The target is a stress-response A/B barrel domain-containing protein from Acidobacteriota.

Target sequence: MAVIMRLVQQFEHSKREEFIALEKQFAALEHRGILPRGERLIPISSRDPGNTLIWQASFKDLCAAQAALKLFETNPEHTELAHKQKHFFKDAWIEFYEVLEC

Starting nanobody, numbered sequentially along the chain: QVQLQESGGGLVQAGGSLRLSCAASGFIFSAARMGWYRQAPGKEREFVAAINFIGLTRYADSVKGRFTISRDNAKNTVYLQMNSLKPEDTAVYYCAAAQGGSSDTYDYWGQGTQVTVSS

In silico complex, binder last:
């Protein structure tokens, strides 16, 4: 079953520009095939506050999504950017969804 | 089959230190928010510390500067280093885990480990 991994990222309000600048660097790694490609979503109308940026990606199954989590922990280009970005977070969490085929 | 098993509790003199461990299984540990709570006799369970999946930490005011929460994703273990212990820290300490979602509530709880701080 296809799985959506959703990283819900809340940045400090005063750090929006710095947070987004790092997200562009993460996106560059994705475009070069180093990291899984995902979509970046900003709230227009949601229960999430305005200082939220969601990264989400589809995977063929939960095992593939878990492999991506491991890659995030072990890939040195990712960990370097994540270390820099950590200073701008207010909070963050991961959600997993199974895609319901209708 | 989520399991959380605390260890490292015991009896210690005021001013001393203890390190609690919580071994976890049955869920995606690296994605989880982990926390420590405590409950003294006749009191409500109270928040002590939390650490999210990216390593951001939060502490109750009563323990800031004395307690440190940390995690080791390779060992599926969360730790609570407790320094400068006081008699008022005496309680059963519980490991807690939240899997997914944005809630400040926790889905799973350990059995607890007793910490006793004597004068």
């Amino acid at each position: 079953m296809a799985v959506i991994m959703r990283l819900v990222q809340q940045f400090e309000h005063s750090k929006r520009e710095e947070f987004i600048a790092l997200e562009k660097q993460f996106a560059a790694l994705e475009h070069r095939g180093i990291l899984p490609r995902g979509e970046r979503l900003i709230p227009i109308s949601s229960r999430d506050p305005g200082n939220t940026l969601i990264w989400q990606a589809s995977f063929k199954d939960l095992c593939a999504a878990q492999a991506a989590l491991k890659l995030f922990e072990t890939n040195p280009e990712h960990t370097e950017l994540a270390h820099k970005q950590k200073h701008f977070f207010k909070d963050a969490w991961i959600e997993f969804y199974e895609v319901l085929e209708c | 089959q989520v399991q959380l098993q605390e260890s490292g509790g015991g009896l210690v003199q005021a001013g001393g230190s203890l390190r609690l461990s919580c071994a976890a299984s049955g869920f995606i540990f690296s994605a989880a928010r982990m926390g420590w709570y405590r409950q003294a006799p006749g009191k409500e369970r109270e928040f002590v510390a939390a650490i999210n999946f990216i390593g951001l930490t939060r502490y109750a005011d009563s323990v800031k500067g004395r307690f440190t929460i940390s995690r080791d994703n390779a060992k599926n273990t969360v730790y609570l280093q407790m320094n400068s212990l006081k008699p008022e820290d005496t309680a059963v300490y519980y490991c807690a885990a939240a899997q997914g979602g944005s809630s400040d509530t926790y889905d799973y709880w350990g059995q607890g480990t007793q910490v006793t701080v004597s004068s």

All structures and binding changes described here are computed predictions, not laboratory measurements.

What does I28S + S102L do to the starting design? The binder's Ile28, in CDR1, rests against target Leu62, Gln66 and Phe96, and its Ser102, in CDR3, against target Trp93.

Result: The pair is predicted to diminish binding and is dropped. Leu102 meets target Asp91 and Trp93, but Ser28 only grazes Gln66 and Leu69. Losing the hydrophobic contact with Leu62 and Phe96 is a plausible cause.

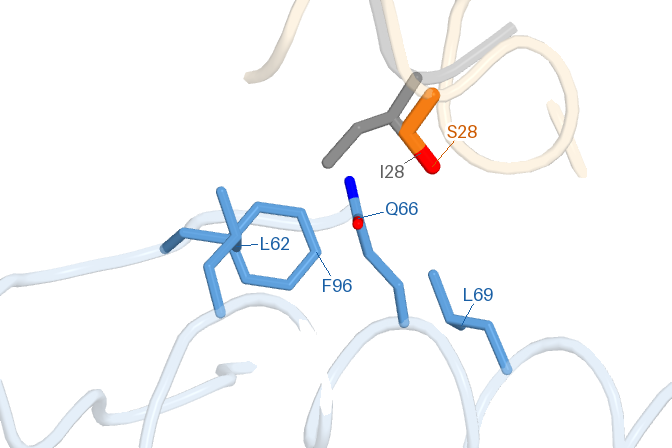
I28S beside target Leu62, Gln66 and Phe96, with the old side chain gray, the new one orange and target residues blue. In every panel, a dashed line is a polar contact in that particular model; only those that persist from model to model count as bonds in the text.

How does A31V + I54W fare? Binder Ala31, in CDR1, touches target Ile94 and Phe96, while Ile54, in CDR2, touches target Phe89 and Ala92.

Result: Predicted binding is greatly diminished, so the starting design stays. Val31 adds contact with target Leu69, and Trp54 with Leu7 and Gln9. Binder Ser103 gains a hydrogen bond to target Asp91, but those from binder Asn52 to Asp91 and from framework Asn73 to target Glu73 disappear. The added bulk may shift the binder out of position.

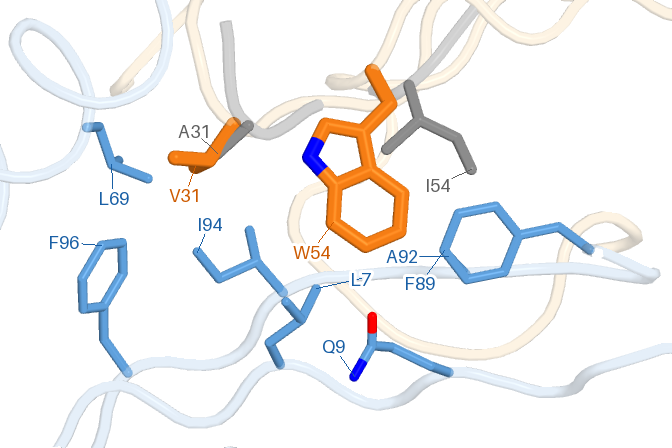
I54W and A31V among target Leu7, Gln9, Leu69, Phe89, Ala92, Ile94 and Phe96.

What follows from F53V + G101M? The binder's Phe53, in CDR2, lies along target strand residues Ala92, Trp93 and Ile94, and its Gly101, in CDR3, skims Trp93 and Glu95.

Result: Binding is predicted to stay about level, and neither edit is kept. Val53 reaches the same strand residues, while Met101 only brushes Trp93. Binder Asn52 loses its hydrogen bond to the target's Ala92 backbone as Ser102 gains one to Asp91, perhaps an even trade.

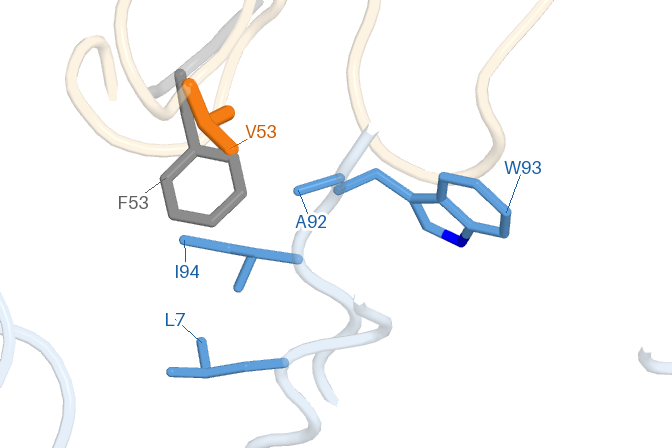
F53V with target Leu7, Ala92, Trp93 and Ile94.

What about F53Y + I54Y + S102I? Binder Phe53 covers target Ala92 through Ile94, Ile54 meets Phe89 and Ala92, and Ser102 meets Trp93.

Result: This design is predicted to diminish binding and is set aside. Tyr53 keeps the strand contacts, but Tyr54 loses target Ala92 and Ile102 finds no stable partner. Binder Leu56 leaves target Lys86 and Phe89, and Asn52 loses its bond to Asp91. A ring at position 54 may be too large for CDR2 to settle.

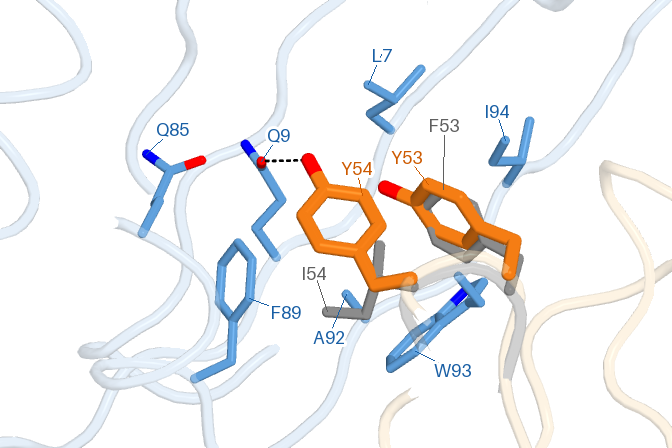
F53Y and I54Y near target Phe89, Ala92, Trp93 and Ile94.

How does binding respond to I54E + L56Y + G101F? In CDR2, Ile54 contacts target Phe89 and Ala92, and Leu56 contacts Lys86 and Phe89. Binder Gly101 lies at the fringe of target Trp93 and Glu95.

Result: The edits are predicted to diminish binding sharply and are discarded. The binder cannot be placed reliably, so contacts offer no explanation. On chemical grounds, a charge at the hydrophobic site of position 54 could be costly.

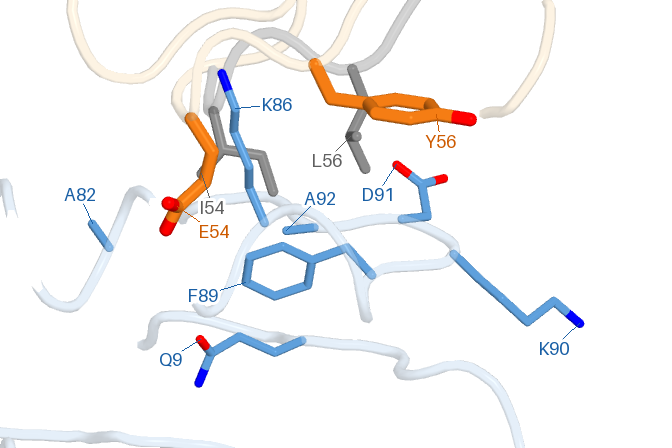
L56Y and I54E with target Lys86, Phe89 and Ala92.

What happens with I54L + G101H + S102P? Binder Ile54 sits against target Phe89 and Ala92, Gly101 grazes Trp93 and Glu95, and Ser102 leans on Trp93.

Result: Together they are predicted to boost binding, making this the best design so far. Leu54 and Pro102 keep the same partners, His101 brushes target Trp93, and binder Asn52 loses its bond to Asp91. These contacts do not explain the gain, though proline may help by stiffening CDR3.

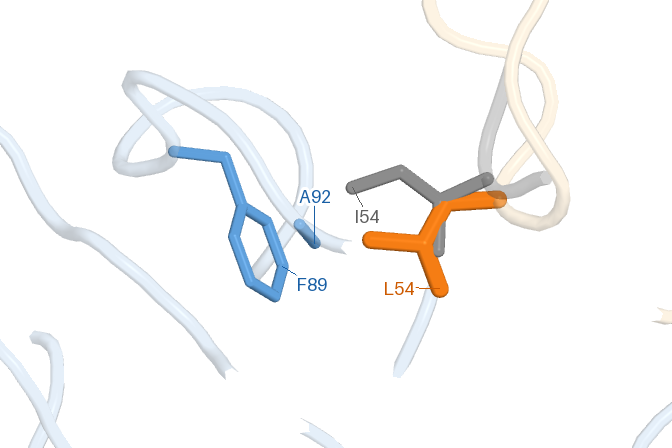
I54L beside target Phe89 and Ala92.

What does I28E + N52L + G100L do to this new design? Binder Ile28 nestles against target Leu62, Gln66 and Phe96. Binder Asn52 only lightly touches Asp91 and Ala92, as Gly100 does Trp93 through Glu95.

Result: Predicted binding diminishes steeply, and the edits are dropped. No dependable arrangement of the complex emerges. Burying a carboxylate beside target Leu62 and Phe96 is one possible cause, and removing the binder's Asn52 amide is another.

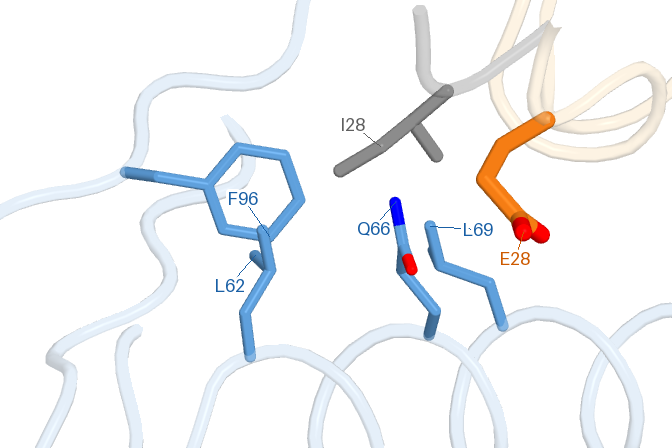
I28E among target Leu62, Gln66, Leu69 and Phe96.

How does S30N + G55R compare with the best design so far? Binder Ser30, in CDR1, just reaches target Leu69, and Gly55, in CDR2, just reaches Lys86.

Result: The pair is predicted to boost binding and is carried forward. Arg55 forms a salt bridge with target Glu73 and a backbone hydrogen bond to Lys86, both helix residues. Asn30 only skims target Leu69 and Glu73, so the charge pairing seems the likelier contributor, although neither edit is tested alone.

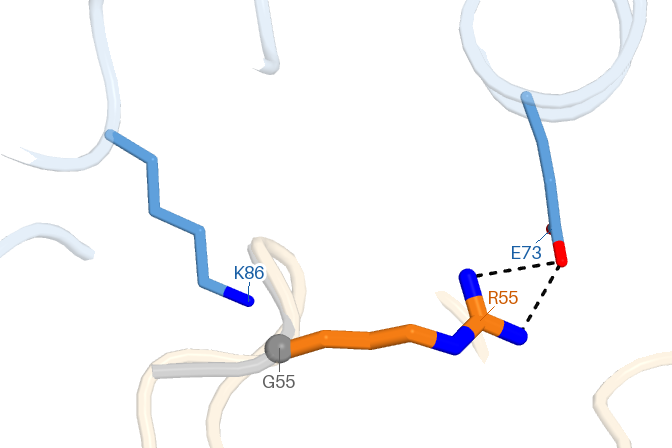
G55R with target Glu73 and Lys86.

What comes of F53Y + L54I + H101S? Binder Phe53 now touches target Leu7 as well as Ala92 through Ile94, Leu54 touches Phe89, and His101 grazes Trp93.

Result: Predicted binding is essentially unchanged, and the edits are not adopted. Tyr53 and Ser101 keep the same neighbors, Ile54 adds target Ala92, and binder Asn52 gains a hydrogen bond to that residue's backbone. The conservative CDR2 edits appear to preserve the fit.

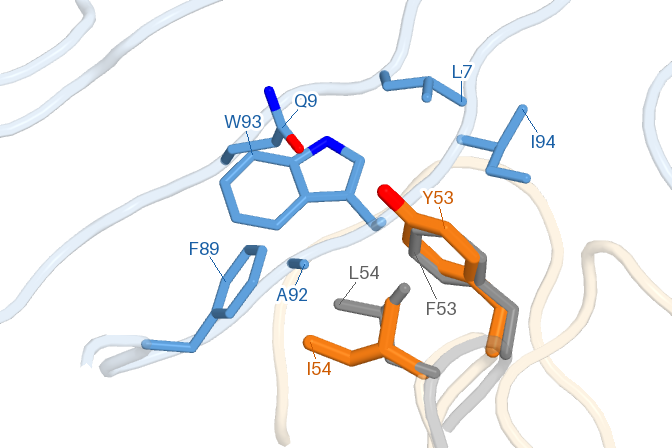
F53Y and L54I against target Leu7, Phe89, Ala92, Trp93 and Ile94.

Where does I28T + H101S lead? Binder Ile28 contacts target Leu62, Gln66 and Phe96, while His101 has only a glancing contact with Trp93.

Result: These edits are predicted to diminish binding and are left behind. Thr28 hydrogen-bonds to target Gln66 and retains Phe96 but loses Leu62, while binder Gly100 gains a backbone-to-backbone bond with Ile94. Since H101S also occurs in the preceding neutral design, reduced hydrophobic contact at position 28 is the likelier cause.

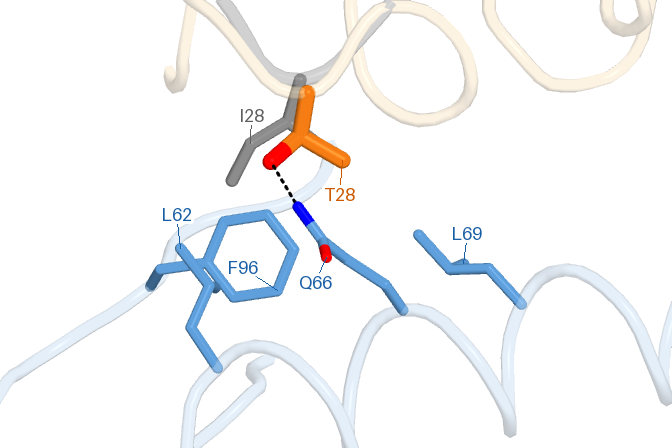
I28T beside target Leu62, Gln66, Leu69 and Phe96.

What is the effect of N30E + F53Y + L54I? Binder Asn30 skims target Leu69 and Glu73, Phe53 covers Leu7 and Ala92 through Ile94, and Leu54 meets Phe89.

Result: A boost in binding is predicted, and this becomes the best design so far. Glu30 hydrogen-bonds to target Gln66 and lies against Leu69 and Lys70. Tyr53 holds its contacts, Ile54 adds target Ala92, and binder Asn52 bonds to the Ala92 backbone. The same CDR2 edits are neutral alongside H101S, which points toward Glu30, whose charge may suit nearby Lys70.

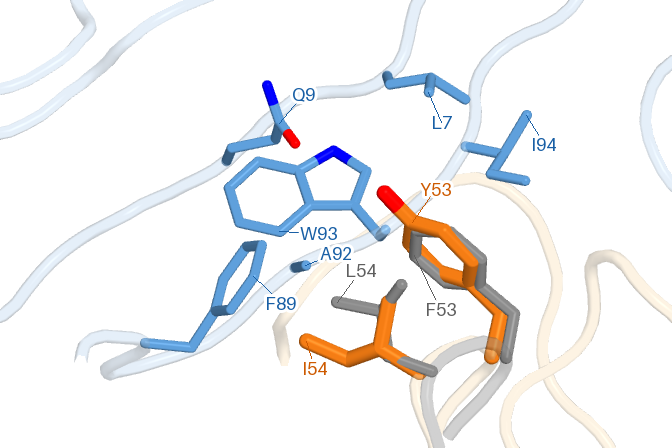
F53Y and L54I with target Leu7, Gln9, Phe89 and Ala92 through Ile94.

How does Y53M + P102K turn out? Binder Tyr53 spans target Leu7 and Ala92 through Ile94, and Pro102 rests on Trp93.

Result: Binding is predicted to diminish, so neither edit stays. Met53 keeps the same partners, and Lys102 retains target Trp93 while hydrogen-bonding to Gln10, but binder Asn52 loses its bond to the Ala92 backbone. Replacing rigid residues with flexible ones may make the interface costlier to order.

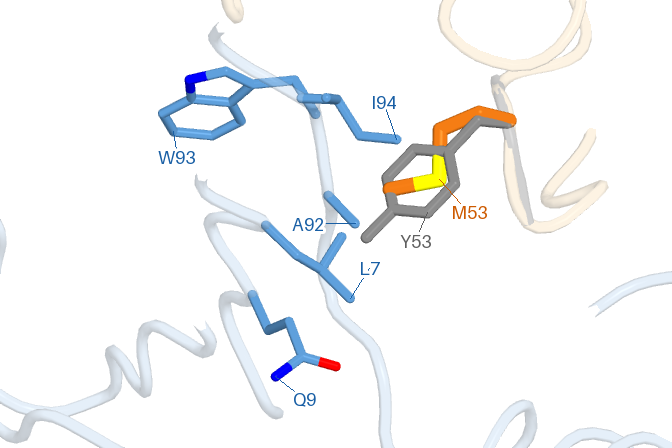
Y53M near target Leu7, Ala92, Trp93 and Ile94.

What does G100Y + P102I do in CDR3? Gly100 lightly touches target Trp93, Ile94 and Glu95, and Pro102 sits against Trp93.

Result: The design is predicted to diminish binding greatly and is discarded. Neither new residue holds a lasting contact, although binder His101 now meets target Trp93 and bonds to the Ile94 backbone, and Glu30 forms a salt bridge with target Lys70. Glycine and proline may support a loop shape that the replacements disturb.

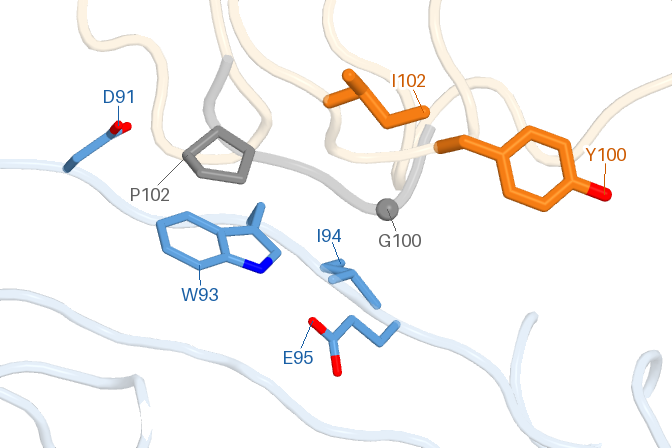
G100Y and P102I with target Asp91, Trp93, Ile94 and Glu95.

What about E30Q + Y53V + P102Y? Binder Glu30 bonds to target Gln66 and touches Leu69 and Lys70, Tyr53 covers Leu7 and Ala92 through Ile94, and Pro102 meets Trp93.

Result: Diminished binding is predicted, and the best design so far stands. Gln30 touches target Leu69 and bonds to its backbone but gives up Gln66 and Lys70. Val53 loses target Leu7, Tyr102 keeps Trp93, and binder Asn52 loses its Ala92 bond. Several small losses probably add up.

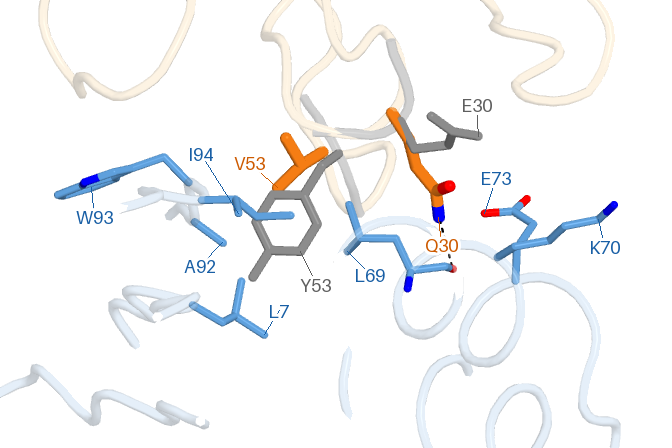
Y53V and E30Q among target Leu7, Leu69, Lys70 and Ala92 through Ile94.

How does N52I + Y53V + P102I fare? Binder Asn52 now hydrogen-bonds to target Asp91 and the Ala92 backbone, Tyr53 lies over Leu7 and Ala92 through Ile94, and Pro102 touches Trp93.

Result: The combination is predicted to diminish binding severely and is dropped. Ile52 merely touches target Ala92, Val53 keeps only Ile94, and Ile102 has no consistent contact. Binder Arg55 loses both its interactions and Ile28 loses Gln66, while Leu56 reaches target Asp91 and Arg58 bonds to the target's Lys90 backbone. Isoleucine cannot replace asparagine's side-chain hydrogen bonds, which may help explain such widespread change.

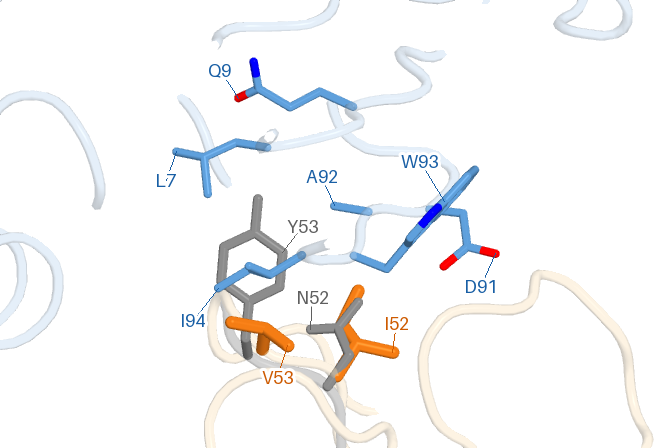
Y53V and N52I beside target Leu7 and Asp91 through Ile94.

What follows from R55D + H101S + P102G? Binder Arg55 pairs with target Glu73 and makes a backbone bond to Lys86, His101 brushes Trp93, and Pro102 rests against it.

Result: These edits are predicted to diminish binding and are not kept. Asp55 retains the backbone bond but loses the salt bridge. Ser101 grazes target Trp93, Gly102 grazes Asp91 and Trp93, and binder Gly100 gains a backbone bond with Ile94. A like charge near Glu73 and a looser CDR3 could both contribute.

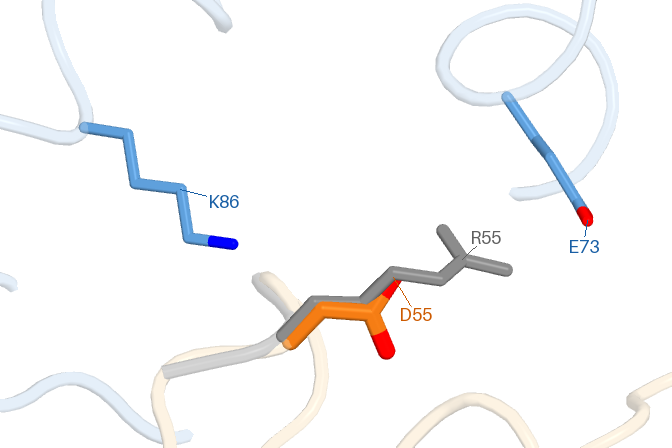
R55D with target Glu73 and Lys86.

The best design overall carries S30E + F53Y + G55R + G101H + S102P relative to the start. These edits are predicted to boost binding greatly, and the interface is modelled with confidence.

Final sequence: QVQLQESGGGLVQAGGSLRLSCAASGFIFEAARMGWYRQAPGKEREFVAAINYIRLTRYADSVKGRFTISRDNAKNTVYLQMNSLKPEDTAVYYCAAAQGHPSDTYDYWGQGTQVTVSS

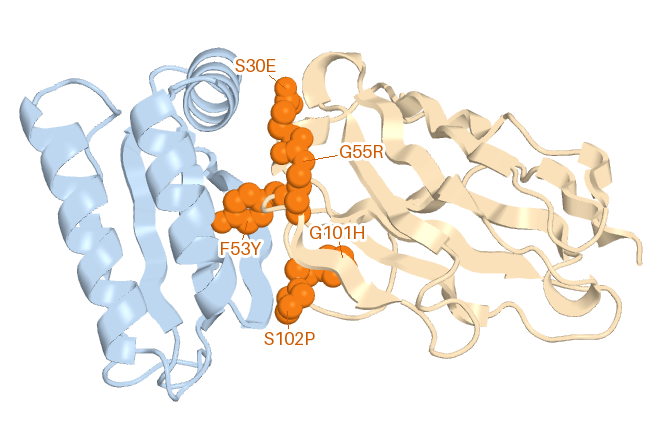
The whole final complex, with the target pale blue, the binder pale orange and side chains that differ from the start as orange spheres.

Against this target, the predictions favor snug hydrophobic contacts bordered by matched polar ones. In CDR1, that means Ile28 against target Leu62 and Phe96, a small Ala31 against Ile94 and Phe96, and Glu30 beside Gln66 and Lys70. In CDR2, they favor Asn52 for hydrogen bonds to target Asp91 and Ala92, an aromatic ring at 53 over Leu7 and Ala92 through Ile94, isoleucine or leucine at 54 against Phe89, Arg55 opposite Glu73, and Leu56 beside Lys86. Framework Asn73 also bonds to target Glu73, and CDR3 does best with Gly100 retained and Pro102 on target Trp93.

Because edits always come in groups, the warnings are inferences. The predictions disfavor polar residues at binder position 28, hydrophobic replacements at 52, large rings or a negative charge at 54, an acid at 55, and bulky side chains at 100 or 102.